Substitutions in a minibinder against a fungal heme haloperoxidase family protein

The target is a heme haloperoxidase family profile domain-containing protein from Agaricales.

Target sequence: MSTHPKVDRKGGKACPATGNTHDYQAPGEGDSRSVCPALNAMANHEYIRRDGKKLSTLELYRGLKACYGLSSPLAGILVAGAWLLFGRFGRITLFDIGRHNAIEHDASVVHLDCPPGEKYAPIAIQQDFVNDFAEHVRQAASTAAGRELAEAEVVVTMHDMAATRVRRESSSKSLDVIHANIASGELAAILDIWNRTVDGKQGVPLPWIRTWLSLERLPEGWRPDHTQTLRNQLKGVKAIRAEMKKIRDEEAAAAKS

Starting binder sequence: SSFMDVLEGNLDSYEAVLEAAEMILAMLRAMSDGSADARMRIAIAEYIKRQLEQRIREKRAAQ

Backbone model:
């Protein structure tokens, strides 16, 4: 049974305007979560209600902007899209997002594919998928540097995301073009939201990926340092898809006798 | 604020939102079960797409 202590707001630091410190609290018994680590982290930090239930469009819109620094057009289109795709003019529950082949898809970075005949994909984070991702990225960076790098020295790049998509799609049921774009969009969002400079290199700090994907938790003290725009998101999706094609073409060429 | 208020901005913002709206419409059509509810959601997305297209035309004519 997974239960968590209540957040104690007495004596803690709080936002002067709202009183909310957005402290991490893992999901309690009966809480609803989704296949999307970004939305789950929002609930775990109370950027949306912690139980993940009865989410209004305004609450989700406001939460996306506050938690991740999304521009109004990006947050608006995501909320309007979710509202339309899940069929309610009212409130939605995070679990609803996991309905197979609406937004959710096979070849997830973090969860198992939807079992045959099931409506919903499993939401549990597969730690071996996260570990495999992180080790592949660390090894590629170490090879490029000519020495073994510690994870704290490593950033995740657009190429790393594309390579991960190629690997996951090769071991899963084929995705249609719509869901392939959604999958790439998830990674493009990660690249934009979490981008920093580490030792002169641009990318997502690898330790942050572990915290976020494995625990659905924001790094301590983290907040957005720039606005995530819809234009950049769309450019990112296209860039990842193009890099995936390049990798596949190179692999096909290398496999020729 | 309303969805159209969120979109008040330059032409690039409208064009980016139109591209995203076209993806959402394609998803709605793919997941449709033919029910009245599914048809209504598609109709709403088609209306939003038409409004975006009209605003883009107006912005281009004003340039």
């Amino acid at each position: 049974m997974s239960t968590h202590p209540k957040v104690d707001r007495k004596g803690g630091k709080a936002c002067p305007a709202t009183g909310n410190t957005h402290d991490y609290q893992a999901p309690g018994e009966g809480d609803s979560r989704s296949v999307c680590p970004a939305l789950n982290a929002m609930a775990n930090h109370e950027y949306i209600r912690r139980d993940g239930k009865k989410l209004s469009t305004l609450e989700l819109y406001r939460g996306l902007k506050a938690c991740y620094g999304l521009s109004s057009p990006l947050a608006g289109i995501l909320v309007a899209g979710a509202w339309l795709l899940f069929g309610r003019f009212g409130r939605i529950t995070l679990f609803d997002i996991g309905r197979h082949n609406a937004i959710e898809h096979d070849a997830s970075v973090v969860h198992l594919d939807c079992p045959p005949g099931e409506k919903y994909a499993p939401i549990a984070i597969q730690q071996d998928f996260v570990n495999d991702f992180a080790e592949h990225v660390r090894q590629a960076a170490s090879t490029a540097a000519g020495r073994e790098l510690a994870e704290a020295e490593v950033v995740v790049t657009m190429h790393d995301m594309a390579a991960t998509r190629v690997r996951r799609e090769s071991s899963s049921k084929s995705l249609d073009v719509i869901h392939a774009n959604i999958a790439s969009g998830e990674l493009a969002a990660i690249l934009d939201i979490w981008n920093r400079t580490v030792d002169g290199k641009q990318g997502v700090p690898l330790p942050w990926i572990r915290t976020w994907l494995s625990l659905e938790r924001l790094p301590e003290g983290w907040r957005p340092d720039h606005t995530q725009t819809l234009r950049n998101q769309l450019k990112g999706v296209k860039a990842i898809r193009a890099e995936m094609k390049k990798i596949r073409d190179e692999e096909a060429a290398a496999a020729k006798s | 604020s309303s969805f159209m208020d969120v979109l008040e901005g330059n032409l690039d913002s409208y064009e980016a939102v139109l591209e995203a709206a076209e993806m959402i419409l394609a998803m709605l059509r793919a997941m449709s079960d033919g029910s009245a509810d599914a048809r209504m959601r598609i109709a709403i997305a088609e209306y939003i797409k038409r409004q975006l297209e009209q605003r883009i035309r107006e912005k281009r004519a004003a340039q």

All structures here are computed rather than measured, as is every verdict on whether a substitution strengthens, weakens or maintains binding.

The first variant is I24V+R41L. Binder I24, in helix 2, rests against target I77 and G81, while binder R41, in helix 3, meets target L84 and G87. Predicted binding is much weaker than for the starting design, which remains the running best. The variant cannot be placed reliably on the target, so contacts cannot show whether the smaller valine or the loss of arginine matters more.

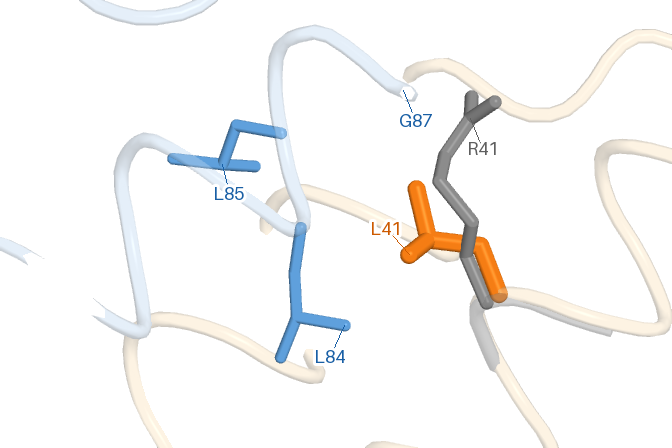
R41L near target L84, L85 and G87, overlaid on the earlier design's pose, with the old side chain gray, the new one orange and target residues blue. Here and below, any dashes link polar atoms that lie close in one sampled model; some don't hold up in repeat predictions, and the text doesn't count them.

E19D+A21Y alters helix 2. Binder E19 forms a salt bridge with target K238 and lies against L234; binder A21 only grazes target I77. The modelled interface deteriorates, and the pair is dropped. No dependable binding geometry emerges. Aspartate may be too short for the salt bridge, or tyrosine too bulky for its site.

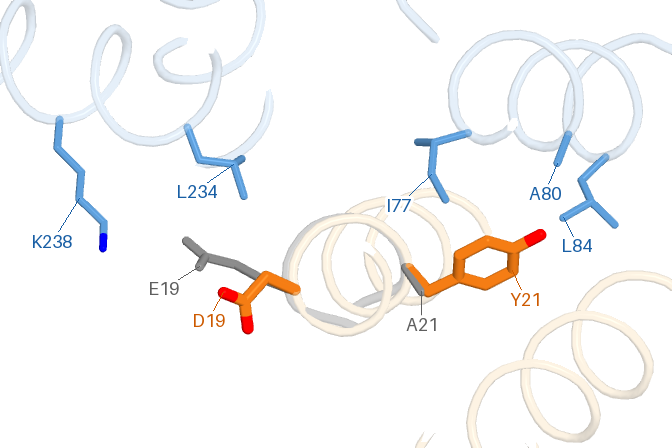
E19D+A21Y with target I77, A80, L84, L234 and K238.

In helix 1, F3P+V6A replaces a phenylalanine lying on target G76 and I77 and a valine that brushes target Y61, S72 and P73. Predicted binding is essentially unchanged, and the starting design stays. Neither new residue keeps a consistent contact, suggesting that the phenylalanine's packing is dispensable here. Proline may be tolerated because it sits near the start of the helix.

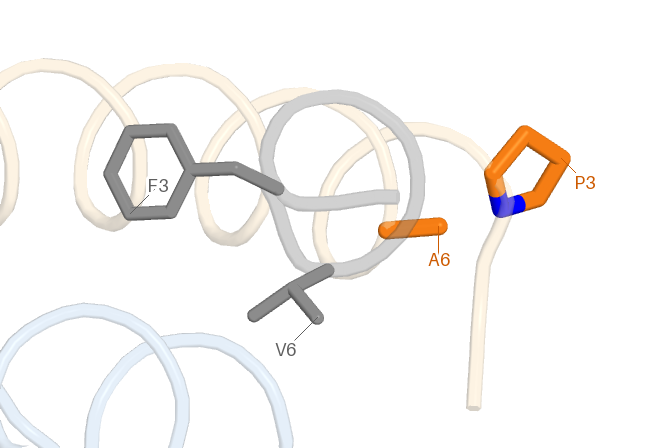
F3P+V6A, with the old binder overlaid on the new pose and no target residue near enough to draw.

V6A alone shortens the same valine at the edge of target Y61, S72 and P73. It is predicted to be neutral and is not carried forward. The alanine makes no lasting contact, so the valine's light touch probably contributes little at this stage.

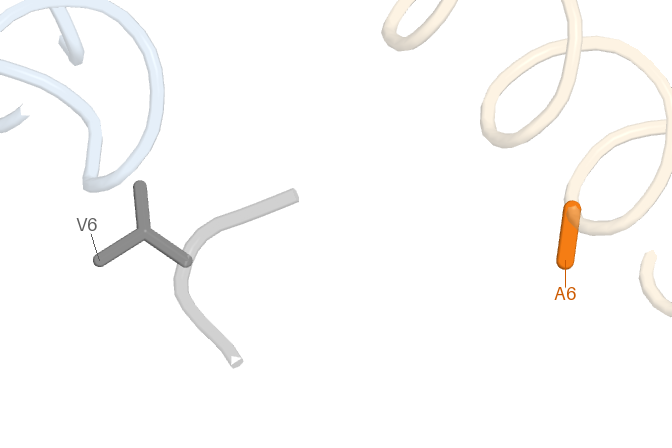
V6A, with the old binder overlaid on the new pose and no target residue within drawing range.

I24M+R41Q changes the isoleucine on target I77 and G81 and the arginine on target L84 and G87. Predicted binding is greatly reduced, and both are discarded. There is no trustworthy pose to inspect. Keeping position 24 hydrophobic and position 41 polar is apparently insufficient, which hints that shape, reach or charge matters at one or both.

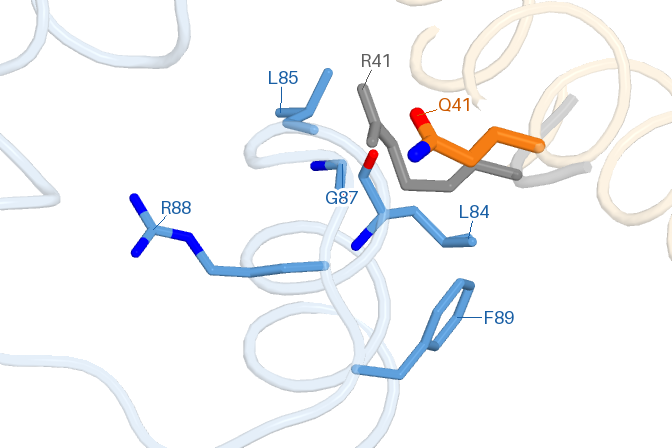
R41Q with target L84, L85, G87, R88 and F89.

Next comes S13N+M27A, in helix 2. Binder S13 skims target P73, while binder M27 sits among target L85, I103, I178 and I182. Predicted binding is stronger, and this becomes the running best. N13 now rests on target P73, and A27 retains only target I178. The asparagine may fit better, or the methionine may have crowded its hydrophobic site; the contacts alone do not explain a gain despite so much lost packing.

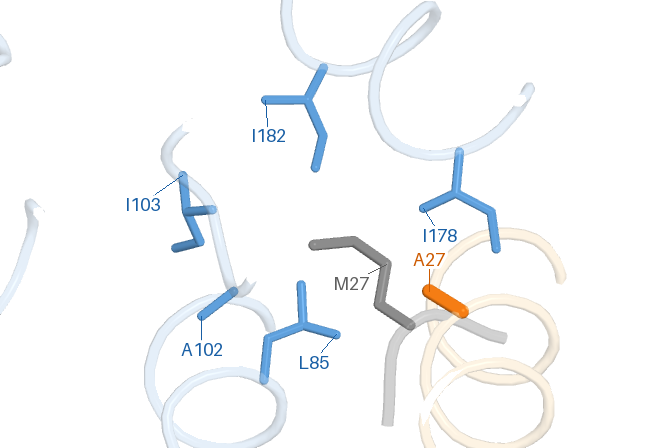
M27A with target L85, A102, I103, I178 and I182.

V17G+A21M removes a helix 2 side chain lying on target L230 and enlarges one that scarcely reaches target I77. The modelled interface improves, and both substitutions join the running best. M21 packs against target I77, while G17 only brushes I77 and L230. Elsewhere, binder V6 gains target S72, but binder A20, I24 and A27 lose target L230, I77 and I178, respectively. Shifting bulk one turn along the helix may let it settle differently, though neither substitution is tested alone.

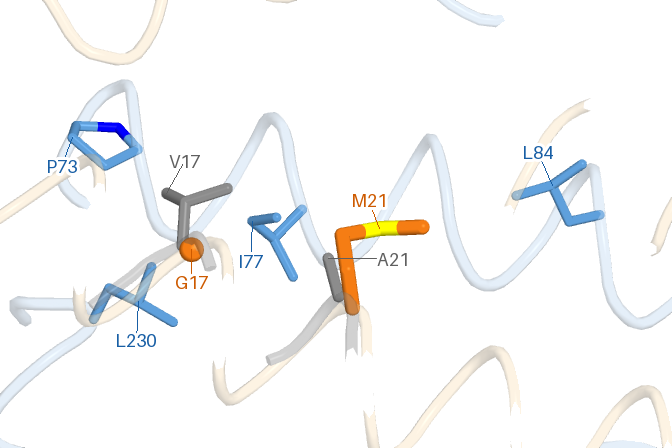
V17G+A21M with target P73, I77, L84 and L230.

In I24N+M40Y, the old isoleucine contacts target G81, while the helix 3 methionine has no stable partner in the running best. The pair is predicted to be strongly deleterious and is set aside. N24 makes only glancing contact with target I77 and G81, and Y40 finds no partner. Binder M21 loses target I77, and binder R41 loses its hydrogen bond to the backbone of target G87. A polar amide plausibly suits this nonpolar patch poorly, although the tyrosine may share responsibility.

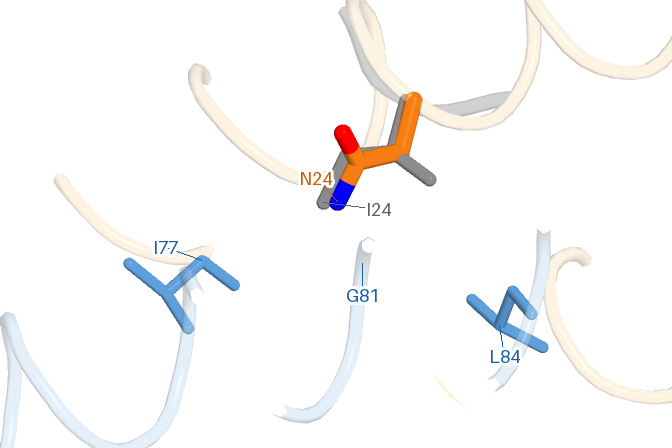
I24N with target I77, G81 and L84.

E19G+R41I replaces two charged residues. Binder E19 now pairs with target R231 and K238 and touches L234, while binder R41 hydrogen-bonds to the target backbone at W83 and G87. Predicted binding is far weaker, so the running best stands. No reliable pose results, but glycine cannot form those salt bridges and an isoleucine side chain cannot donate hydrogen bonds. Either loss could account for the decline.

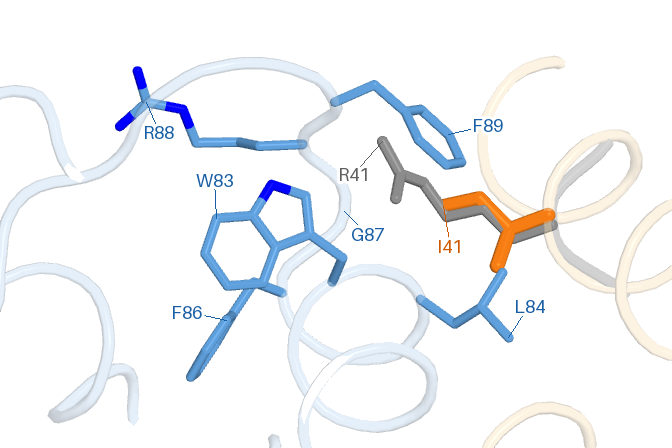
R41I, overlaid on the earlier design's pose, with target W83, L84 and F86 through F89.

A16Q+M31L acts on helix 2, where A16 touches target L230 and M31 lies against target L85, N101 and A102. Predicted binding is reduced, and neither is kept. Q16 reaches target L230, R231 and L234 and hydrogen-bonds to the R231 backbone, but L31 merely grazes target L85. Binder E19 also loses its salt bridge to target R231, and binder M21 leaves target I77. These losses seem to outweigh the glutamine's new contacts.

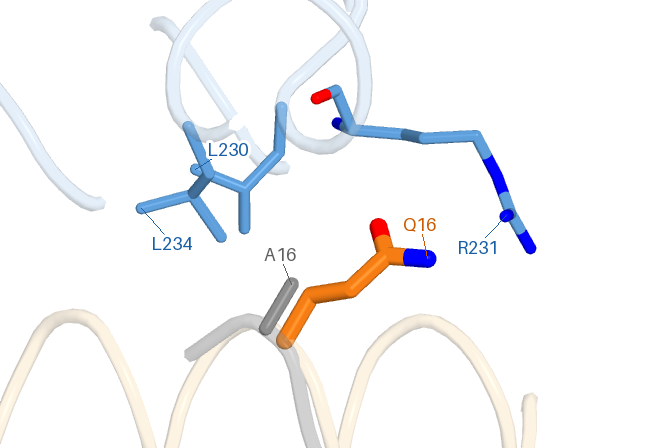
A16Q with target L230, R231 and L234.

M31R+Y47R replaces that same methionine on target L85, N101 and A102, along with a helix 3 tyrosine that has no regular target contact. Predicted binding is about the same, leaving the running best in place. R31 rests against target N101 and H179 and hydrogen-bonds to H179, while R47 stays unengaged. A long, flexible side chain at position 31 can perhaps trade hydrophobic packing for a polar interaction.

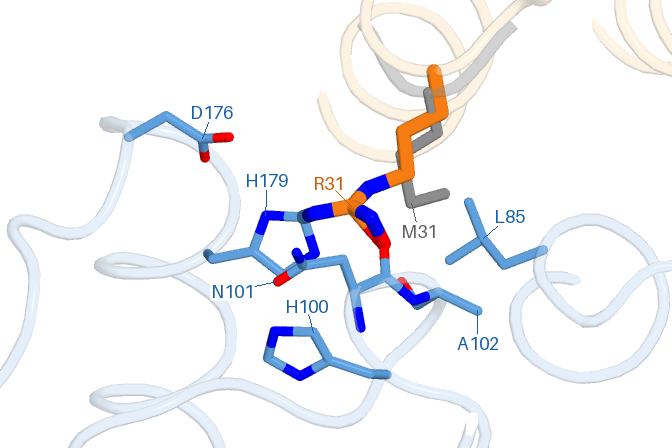
M31R with target L85, H100, N101, A102, D176 and H179.

L7I+M23Y changes a helix 1 leucine on target P73 and a helix 2 methionine on target N181. The combination is predicted to be deleterious and is not retained. I7 keeps target P73, Y23 touches target N181 and L234, and binder A16 gains target R231. Since contacts are only kept or added, they offer no explanation.

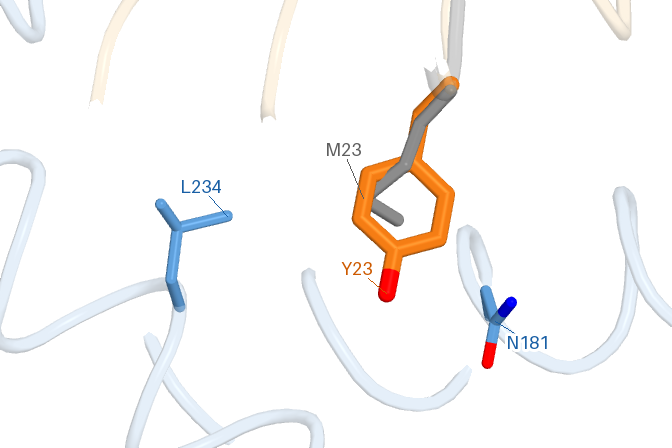
M23Y with target N181 and L234.

A20I+A30V enlarges two helix 2 alanines, the first against target I77 and the second just within reach of target I178. The modelled interface deteriorates, so both alanines stay. I20 still meets target I77, while V30 has no persistent contact. Binder L7, E8 and N13 gain target I77, P73 and L230, respectively, but binder V6 and M21 lose target Y61 and I77, and the salt bridge from binder E19 to target R231 breaks. Extra bulk at position 20 may be displacing the binder.

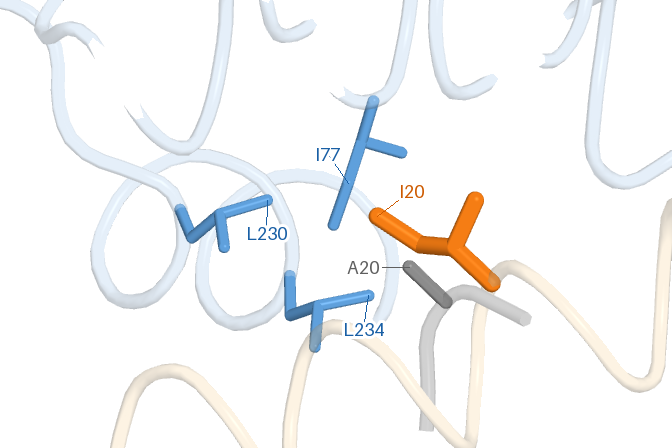
A20I with target I77, L230 and L234.

D12L+D37E involves a helix 2 aspartate salt-bridged to target R231 and a helix 3 aspartate with no settled partner. Predicted binding is weaker, and the variant is dropped. L12 lies against target R231 and E37 forms a salt bridge with target R88, but binder E19 also loses its bridge to R231. The new charge pair probably fails to compensate for stripping R231 of its acidic partners.

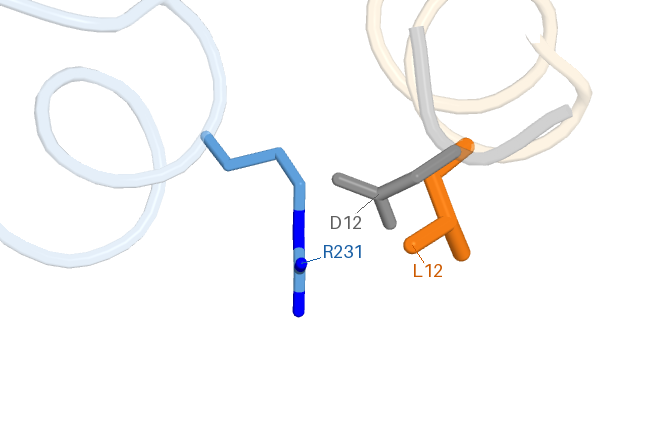
D12L with target R231.

L7F puts an aromatic ring in place of the helix 1 leucine that contacts target P73. Predicted binding is improved, making this the running best. F7 spans target P73 and I77; binder A16 gains target R231, while binder F3 gives up target I77. Here the benefit belongs to a single substitution. The ring likely covers more of this hydrophobic surface than leucine or isoleucine does.

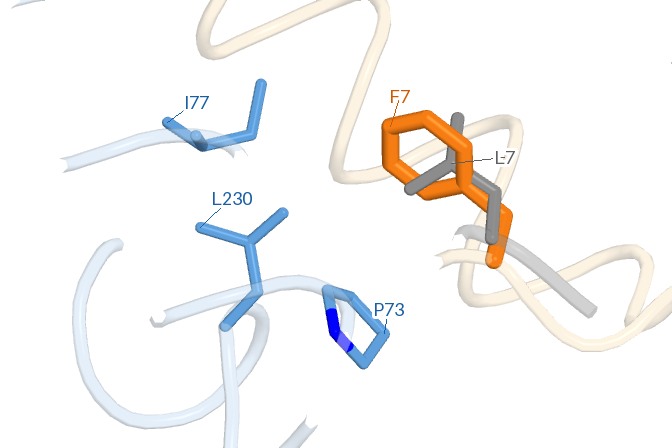
L7F with target P73, I77 and L230.

The best design overall carries L7F+S13N+V17G+A21M+M27A. Its interface is modelled with confidence, and its predicted binding is much stronger than that of the starting design.

Final binder sequence: SSFMDVFEGNLDNYEAGLEAMEMILAALRAMSDGSADARMRIAIAEYIKRQLEQRIREKRAAQ

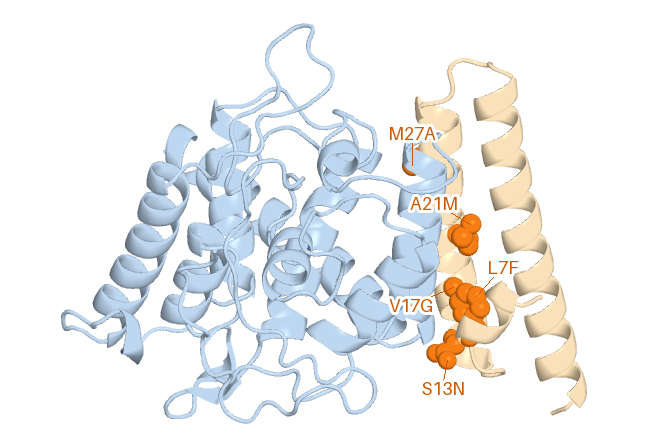
The whole final complex, with the target pale blue, the binder pale orange and side chains that differ from the start as orange spheres.

The predictions favor a binder that covers the target's helical surface from P73 to L85 with mostly hydrophobic side chains. In the binder, this means an aromatic F7 over target P73 and I77, M21 on target I77, and I24 against target G81, with the untested L28 and I44 around target L84. N13 with A27, and G17 with M21, are favored as pairs. Binder positions 3 and 6 appear tolerant, and position 31 accepts methionine or, alongside Y47R, arginine.

Around that surface, the predictions favor acidic binder residues at 12 and 19 facing target R231 and K238, and an arginine at 41 donating hydrogen bonds to the target backbone at W83, L84 and G87. They argue against replacing binder I24 or R41, removing those acids, enlarging A16 or A20, or placing tyrosine at 21 or 23, although each caution rests on paired substitutions. Preserving the fit around target I77 and the charge pairing at target R231 appears to matter more than simply adding contacts.